# An antibody Fv at the helix and strand face of a thioesterase

The target was a thioesterase from *Pacificispira spongiicola*: MLPNDGDLSLPLSLACPIEWTDYNGHMNVAYYARAFDIASAAFLSSTESPAAPLTLLRSRIDYRREVLEGAELRFDIRILPSAPDSGPHLAIFMMARPENGAESYLAAVEQREFRRP

The starting antibody Fv was: VH: QVQLQESGPGLVKPSETLSLTCTVSGGSITTSVYLWGWIRQPPGKGLEWIGSIYNRGRTAYNPSLKSRVTISVDTSKNQFSLKMNSMTAADTAVYYCARLLIDVNVAGYTLTWGDRPYWGQGTLVTVSS VL: QSALTQPPSVSGAPGQRVAISCTGSSAYIGANSKVHWYQQLPRTAPKLLIYGNTFRESGVPDRFSGSQSGTSASLVITGLQPEDEADYFCQSYNSSTRITVFGTGTKVTVL

Predicted complex (target, then binder):
């Protein structure tokens, strides 16, 4: 299935918890990865695919901008094309909306690949 | 922009089956993983969820209505539908189709799933002989 | 009975504050669920105001706010305006049963 980038956005929303931030109030880099894991797990649990558990094969994170405490994290998930003998390939866009009402921005992007189930 | 529109008969006789269709435009049911629902509102009363369907056919129904409700999707027409058997006067209501929000619990966190909900404008269904 | 209970009506003068409660069991309001709020103007479909307990939908004025504590959620309208006269519904979703519930509804009257 070729990704039709505009048609596969799957938004999930979560507030950036204080426990994910460092002493400067910026989200710690390790929690970007955890946030992507949470978003991926939420997506997979909501699909109707009866799954043998999927094994994560590869993850690549592109860090773009800092995230402050209390920002709304919105995850847009798109299914990317994958080989017929491979598992799902996802792009996950972490959008952040600051508490102060500033416009949303792209904070990070993850591509992750799973082993064929 | 996504739009939802209900279509079907406005008058149904007692004991007959209601059939309604929701047509989705400005977006695709087949490429979205959202919850598609039917909700009704009797005149002067509140909202009652009837049931929902995912784009791949999994359904959930209001337990009080489950025995007489079927929701289905037709991906080729970008539509989802409601059938409700054994209609009575108590089923007279405005019927809405909608794209609904859900919550997902993962690793001790609760995430809200879904883009902006959209509702159809509603269609009045009267059950009368 | 509905699983989510709201007061049937509340009223206030323009500029005043009104609050609408939404109470239910821990199956629908608690650590494992979020409350969403809709405004329904006369003869129209509901429109989302607040999602995830506290997040305002795009275009919703900041005089609308939501909160959740225990098995209760609240929608607060400050600076009440004549156009706020409408019905308001809370909504939740039980992820274990996949059941959606709406609150009993509250009519807001602007005096």
């Amino acid at each position: 299935m070729l990704p039709n980038d505009g048609d596969l956005s799957l938004p999930l929303s979560l507030a950036c918890p204080i426990e994910w931030t460092d002493y400067n109030g910026h989200m710690n880099v390790a929690y970007y990865a955890r946030a992507f894991d949470i978003a991926s797990a939420a997506f997979l649990s909501s699909t109707e695919s009866p799954a043998a558990p999927l094994t994560l094969l590869r993850s690549r994170i592109d860090y773009r901008r800092e995230v402050l405490e209390g920002a709304e994290l919105r995850f847009d998930i798109r299914i990317l094309p994958s080989a017929p003998d491979s598992g799902p390939h996802l792009a996950i866009f972490m959008m952040a909306r600051p508490e102060n009402g500033a416009e949303s921005y792209l904070a990070a992007v993850e591509q992750r690949e799973f082993r064929r189930p | 922009q996504v739009q939802l529109q209900e279509s079907g008969p406005g008058l149904v006789k007692p004991s007959e089956t209601l059939s309604l269709t929701c047509t989705v435009s400005g977006g695709s049911i087949t490429t979205s993983v959202y919850l598609w629902g039917w909700i009704r509102q009797p005149p002067g009363k509140g909202l009652e969820w009837i049931g929902s369907i995912y784009n791949r056919g999994r359904t959930a129904y209001n337990p009080s209505l489950k025995s007489r409700v079927t929701i289905s999707v037709d991906t080729s027409k970008n539509q989802f539908s409601l059938k409700m058997n054994s209609m009575t006067a108590a089923d007279t209501a405005v019927y809405y189709c909608a794209r609904l929000l859900i919550d997902v619990n993962v690793a001790g966190y609760t995430l809200t799933w879904g883009d902006r909900p959209y509702w159809g404008q509603g269609t009045l269904v009267t059950v009368s002989s | 009975q509905s699983a989510l209970t709201q007061p049937p009506s509340v009223s206030g003068a323009p500029g005043q504050r009104v609050a609408i409660s939404c109470t239910g069991s821990s199956a629908y309001i608690g650590a494992n669920s979020k409350v969403h709020w809709y405004q329904q103007l006369p003869r129209t479909a509901p429109k989302l105001l607040i999602y995830g307990n506290t997040f305002r939908e795009s275009g919703v004025p900041d005089r609308f706010s939501g909160s959740q504590s225990g098995t209760s959620a609240s929608l607060v309208i400050t600076g009440l305006q004549p156009e706020d006269e409408a019905d308001y519904f809370c909504q939740s979703y039980n992820s274990s049963t996949r059941i959606t519930v709406f609150g009993t509804g509250t009519k807001v009257t602007v005096l």

The site combined a largely hydrophobic helical patch (Ile38, Ala42, Phe43 and Ser46) with a strand running from Leu12 to Ala15, bordered by Trp20 and the charged Glu72, Arg74 and Arg97. CDR-H3 lay across helix and strand, while the light chain met the charged border.

Heavy and light chain residues carry the prefixes H: and L: and are numbered sequentially along each chain; target residues have no prefix. All structures and binding effects described here were computed, and none was measured. Each step was compared with the reference, the best design up to that point.

## CDR-H3 and the surrounding loops

Step 1, H:Asn105 to Pro in CDR-H3, left predicted binding essentially unchanged and was not kept. Neither residue made a lasting target contact, and the loop apparently tolerated proline's restricted backbone.

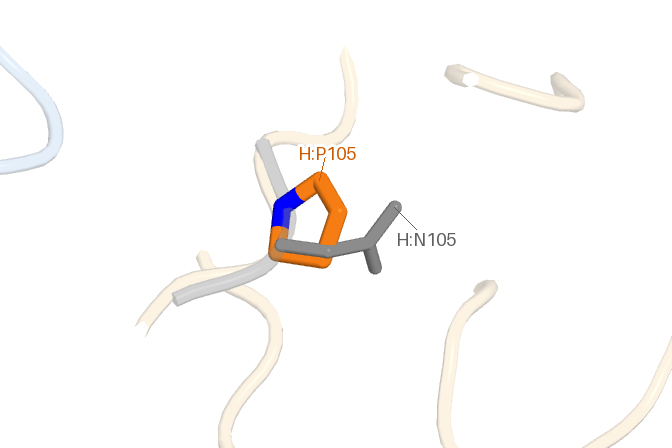
H:Asn105 to Pro, with no target residue near enough to draw; close-ups show old side chains in gray, new ones in orange and target residues in blue. In every panel, a dashed line is a polar contact in that particular model; some don't hold up in repeat predictions, and the text doesn't count them.

In step 2, H:Trp113 to Phe in CDR-H3 was expected to leave affinity about the same, so tryptophan stayed. The smaller ring held Leu12 and Ser46 but gave up Leu10, Ala42 and Phe43, while H:Leu111 gained Leu14. Either aromatic ring seemed adequate for this patch.

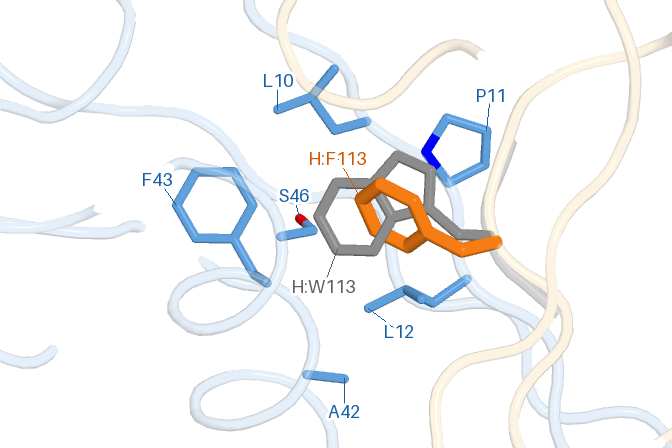
H:Trp113 to Phe near target Leu10, Leu12, Ala42, Phe43 and Ser46.

Step 3 changed the neighbouring H:Gly114 to Thr, giving a better predicted binder and a new reference. Threonine preserved glycine's main-chain hydrogen bond with Pro11, lay against Ser13, and added hydrogen bonds to Arg74 and the Pro11 backbone. Its small hydroxyl-bearing side chain probably suited this polar strand edge.

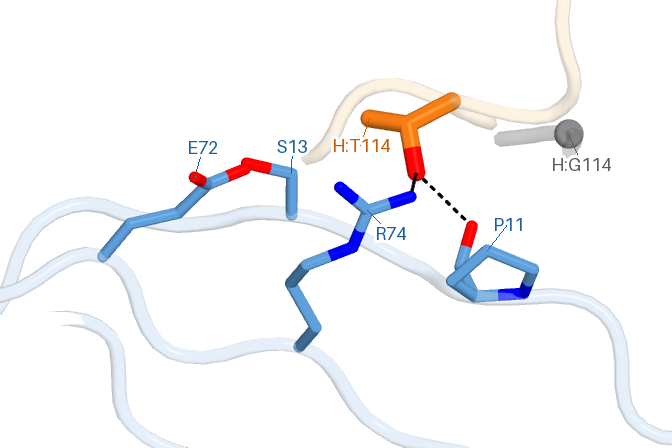
H:Gly114 to Thr beside target Pro11, Ser13, Glu72 and Arg74.

Step 4 combined H:Thr31 to Ile (CDR-H1), H:Ile102 to Arg (CDR-H3) and L:Glu57 to Pro (CDR-L2). The design was more likely to bind, by the model, and all three were carried forward. Isoleucine made a hydrophobic contact with Leu8, where threonine had no persistent partner in the reference; arginine grazed Ser46, and position L:57 remained out of contact. H:Trp113 gained a hydrogen bond to Ser46, although H:Thr114 lost its added bond to Pro11. No single mutation could be credited.

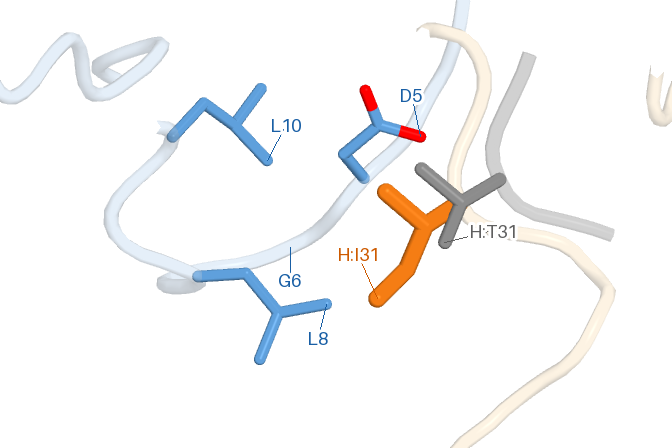
H:Thr31 to Ile near target Asp5, Gly6, Leu8 and Leu10.

H:Val106 to Ile, tried in CDR-H3 in step 5, was expected to reduce affinity and was dropped. The longer side chain added Ile38 to valine's contacts with Ala41 and Ala42, while H:Arg58 slipped off Glu48. These changes did not clearly explain the result.

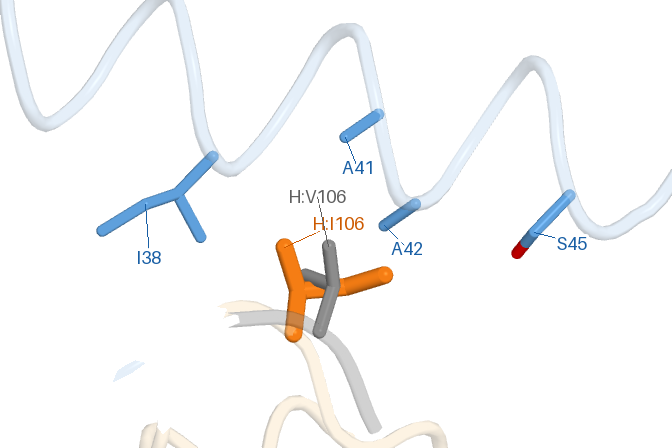
H:Val106 to Ile against target Ile38, Ala41, Ala42 and Ser45.

Step 6 brought together H:Ile31 to Tyr, H:Leu111 to Met (CDR-H3) and L:Arg56 to Trp (CDR-L2), producing a poorer predicted binder that was discarded. Tyrosine traded Leu8 for Pro3 and Asp7, and methionine exchanged Ala42 for Ala39 and Phe75. Tryptophan retained the backbone hydrogen bond to Arg97 and also lay against Arg97 and Gly101. Broader contact did not help, and the cause could not be isolated.

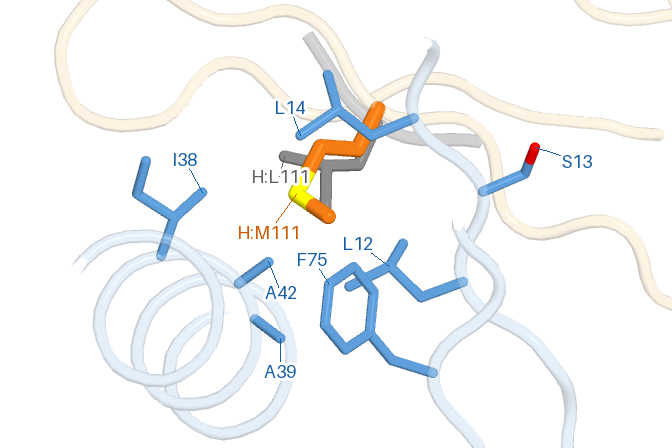
H:Leu111 to Met among target Leu12, Leu14, Ile38, Ala39, Ala42 and Phe75.

With H:Val33 to Pro in CDR-H1, step 7 was less likely to bind, by the model, and valine was retained. Valine had touched Phe43, whereas proline met Leu10 instead. Its ring may have constrained the loop unfavourably.

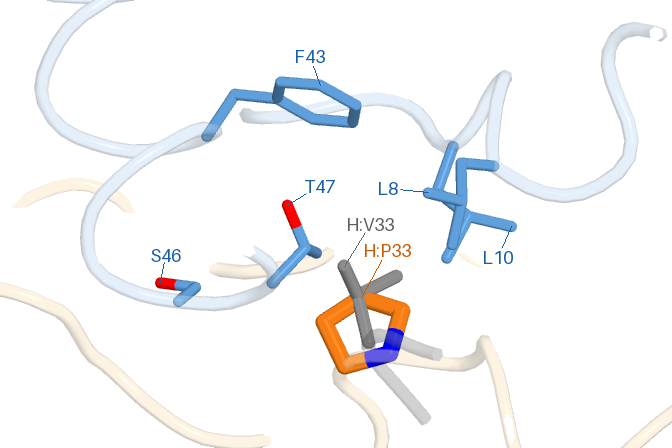
H:Val33 to Pro near target Leu10, Phe43 and Ser46.

## The surface from Trp20 to Ala42

Step 8, H:Tyr109 to Val in CDR-H3, gave a far poorer predicted binder and was rejected. Tyrosine had spanned Leu14, Pro17, Trp20 and Ile38 and hydrogen-bonded to Trp20. Valine, short and nonpolar, reached only Ile38, and new polar contacts to Ser46 and Glu48 elsewhere did not compensate.

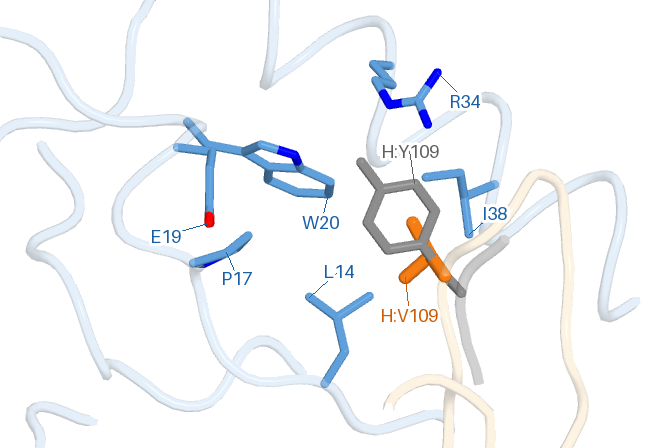
H:Tyr109 to Val beside target Leu14, Pro17, Trp20 and Ile38.

In step 9, H:Tyr109 to Ile was expected to reduce affinity sharply, and tyrosine remained. Isoleucine touched Trp20 and Ile38 but missed Leu14, Pro17 and the hydrogen bond. Both substitutions suggested that hydrophobicity alone could not replace tyrosine's broad ring and hydroxyl, although they did not separate those two features.

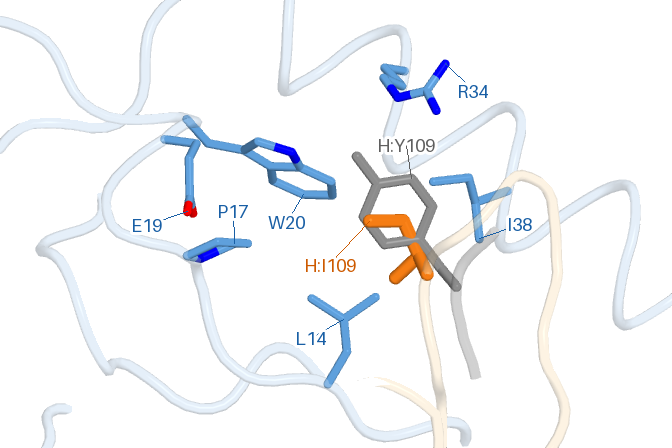
H:Tyr109 to Ile beside target Leu14, Pro17, Trp20 and Ile38.

Step 10 joined H:Val104 to Ala and H:Asp115 to Ala in CDR-H3 with L:Arg98 to Ser in CDR-L3. By the model, the variant was much less likely to bind, and it was set aside. H:Ala104 only brushed Ala42, against which valine had rested. H:Ala115 skimmed Pro11, where aspartate had no firm contact in this reference, and position L:98 stayed clear of the target. H:Leu111 also lost Ala42, and H:Trp113 its bond to Ser46. Looser packing along the helix was a plausible cause, but the mutations were not separated.

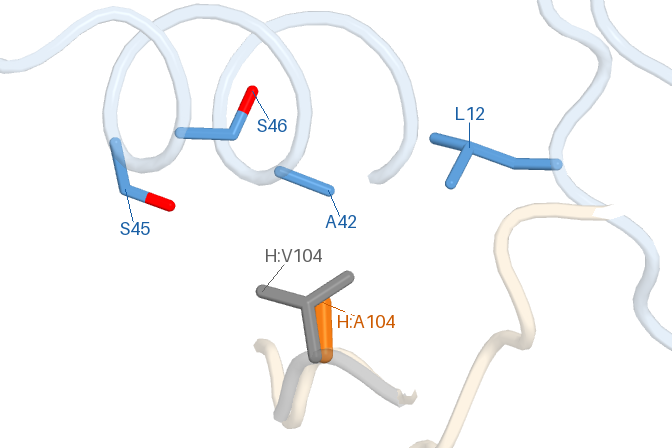
H:Val104 to Ala near target Leu12, Ala42, Ser45 and Ser46.

Step 11 changed H:Leu111 to Val alone, yielding a much poorer predicted binder that was not adopted. Leucine had bridged Leu12 and Leu14 on the strand with Ile38 and Ala42 on the helix; valine kept only Leu12. H:Tyr109 also lost Pro17, and H:Trp113 its Ser46 bond. The shorter side chain probably left this hydrophobic hollow underfilled.

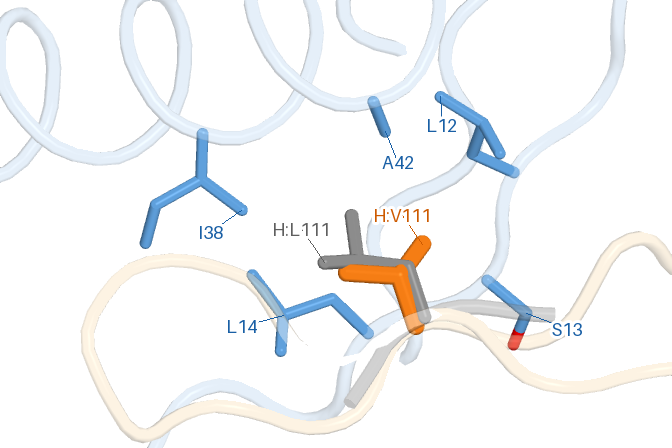
H:Leu111 to Val between target Leu12, Leu14, Ile38 and Ala42.

H:Thr110 to Tyr, the CDR-H3 mutation of step 12, was expected to reduce affinity, so threonine was kept. Both residues had only marginal contact with Ser13 and Leu14. The added bulk may have disturbed the adjacent H:Tyr109, which lost Pro17.

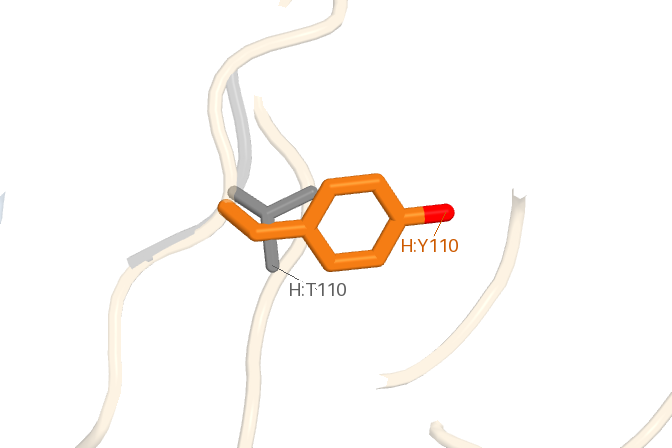
H:Thr110 to Tyr, with no target residue near enough to draw.

## The helix end and the light-chain border

Step 13 introduced H:Arg58 to Lys (CDR-H2), H:Arg102 to Tyr and H:Val104 to Leu. The result was a poorer predicted binder and went no further. Lysine lost arginine's packing and salt bridge with Glu48, although H:Arg56 formed a salt bridge there instead. Tyrosine grazed Ser46 as arginine had, and leucine still met Ala42, which H:Leu111 lost. No individual mutation could be blamed.

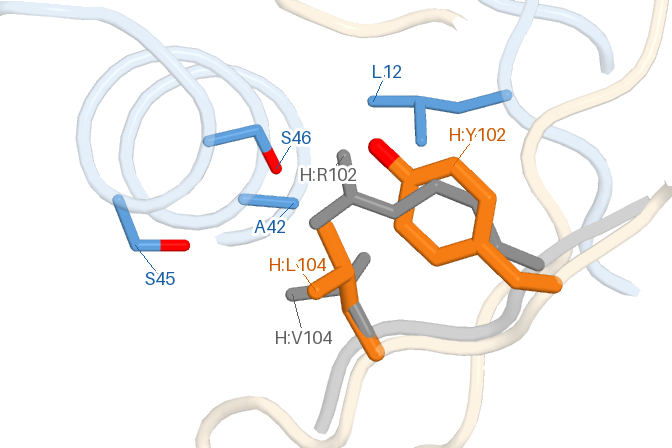
H:Val104 to Leu and H:Arg102 to Tyr near target Ala42, Ser45 and Ser46.

Step 14, L:Asn32 to Gly in CDR-L1, was expected to enhance affinity and became the reference. Neither residue engaged the target, but H:Val33 gained Ser46 and H:Tyr34 gained Leu10. Those contacts also appeared in poorer variants, so they did not explain the gain; glycine may have eased the loop's conformation.

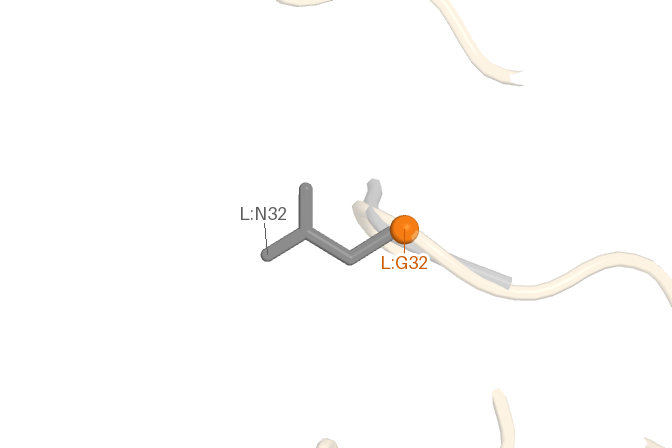
L:Asn32 to Gly, with no target residue near enough to draw.

Step 15 combined H:Val104 to Ile, H:Leu111 to Ser and L:Phe55 to Ile (CDR-L2). The design was far less likely to bind, by the model, and was abandoned. The complex could not be modelled reliably, leaving the new contacts unknown. In the reference, H:Val104 had covered Ala42, H:Leu111 had filled the hollow, and L:Phe55 had rested on Ala15 and Glu72. A small, polar serine in that hollow was a likely liability, given step 11, but was not tested alone.

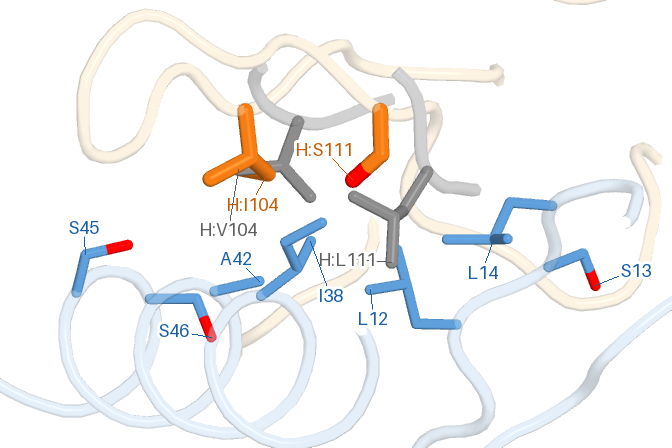
H:Leu111 to Ser and H:Val104 to Ile near target Leu12, Leu14, Ile38 and Ala42.

In step 16, L:Lys34 to Leu in CDR-L1 made a better predicted binder and was carried forward. Neither side chain held a target contact, although H:Asp115 now touched Leu10. Removing the charge may have helped CDR-H3 settle, but the contacts offered little explanation.

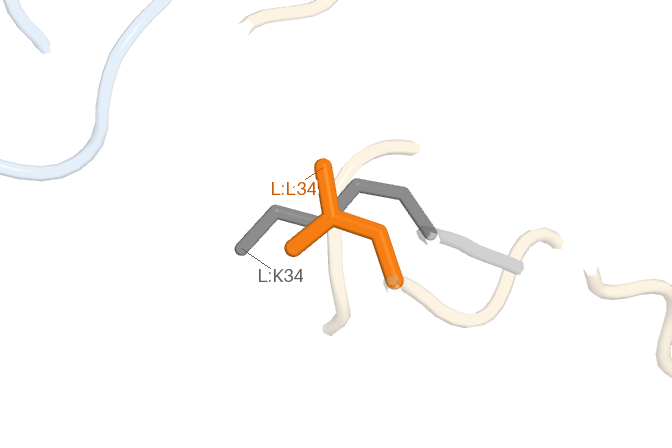
L:Lys34 to Leu, with no target residue near enough to draw.

Step 17, H:Asp115 to Val, was expected to reduce affinity and was not retained. Both residues lay against Leu10, so the contacts did not account for the loss. Aspartate may have supported the loop's shape.

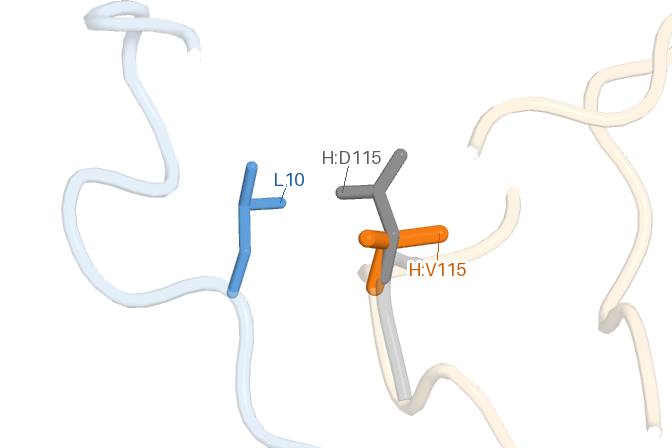
H:Asp115 to Val beside target Leu10.

## The interface as a whole

The best design was the reference from step 16: VH: QVQLQESGPGLVKPSETLSLTCTVSGGSITISVYLWGWIRQPPGKGLEWIGSIYNRGRTAYNPSLKSRVTISVDTSKNQFSLKMNSMTAADTAVYYCARLLRDVNVAGYTLTWTDRPYWGQGTLVTVSS VL: QSALTQPPSVSGAPGQRVAISCTGSSAYIGAGSLVHWYQQLPRTAPKLLIYGNTFRPSGVPDRFSGSQSGTSASLVITGLQPEDEADYFCQSYNSSTRITVFGTGTKVTVL

It carried H:Thr31 to Ile, H:Ile102 to Arg, H:Gly114 to Thr, L:Asn32 to Gly, L:Lys34 to Leu and L:Glu57 to Pro. It was a far better predicted binder than the starting Fv, with a confidently modelled interface.

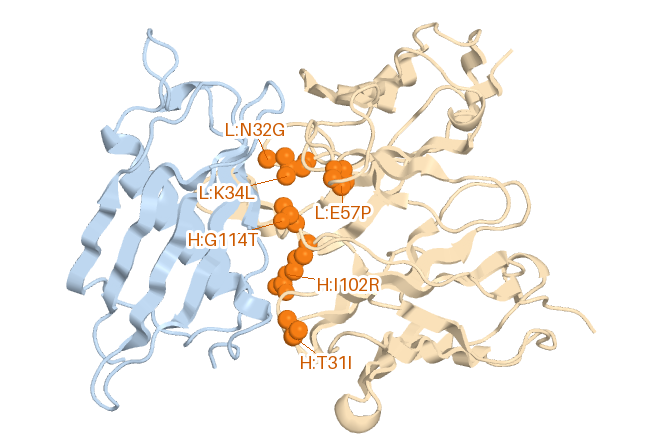
The final complex, with the target in pale blue, the binder in pale orange and side chains differing from the start as orange spheres.

The predictions favoured an interface carried by CDR-H3: tyrosine at H:109 to cover and hydrogen-bond Trp20, leucine at H:111 between strand and helix, and an aromatic ring at H:113 over Leu12 and Ser46. H:Thr112 and H:Thr114 bonded through their backbones to Ser13 and Pro11, and threonine was preferred to glycine at H:114. Compact valines at H:104 and H:106 covered Ala42. At the border, L:Tyr51 hydrogen-bonded to Glu72, Arg74 and Arg97 beside L:Phe55, while glycine at L:32 and leucine at L:34 helped without direct contact.

The predictions disfavoured smaller aliphatic residues at H:109 and H:111, extra bulk at H:106 and H:110, proline at H:33 and valine at H:115.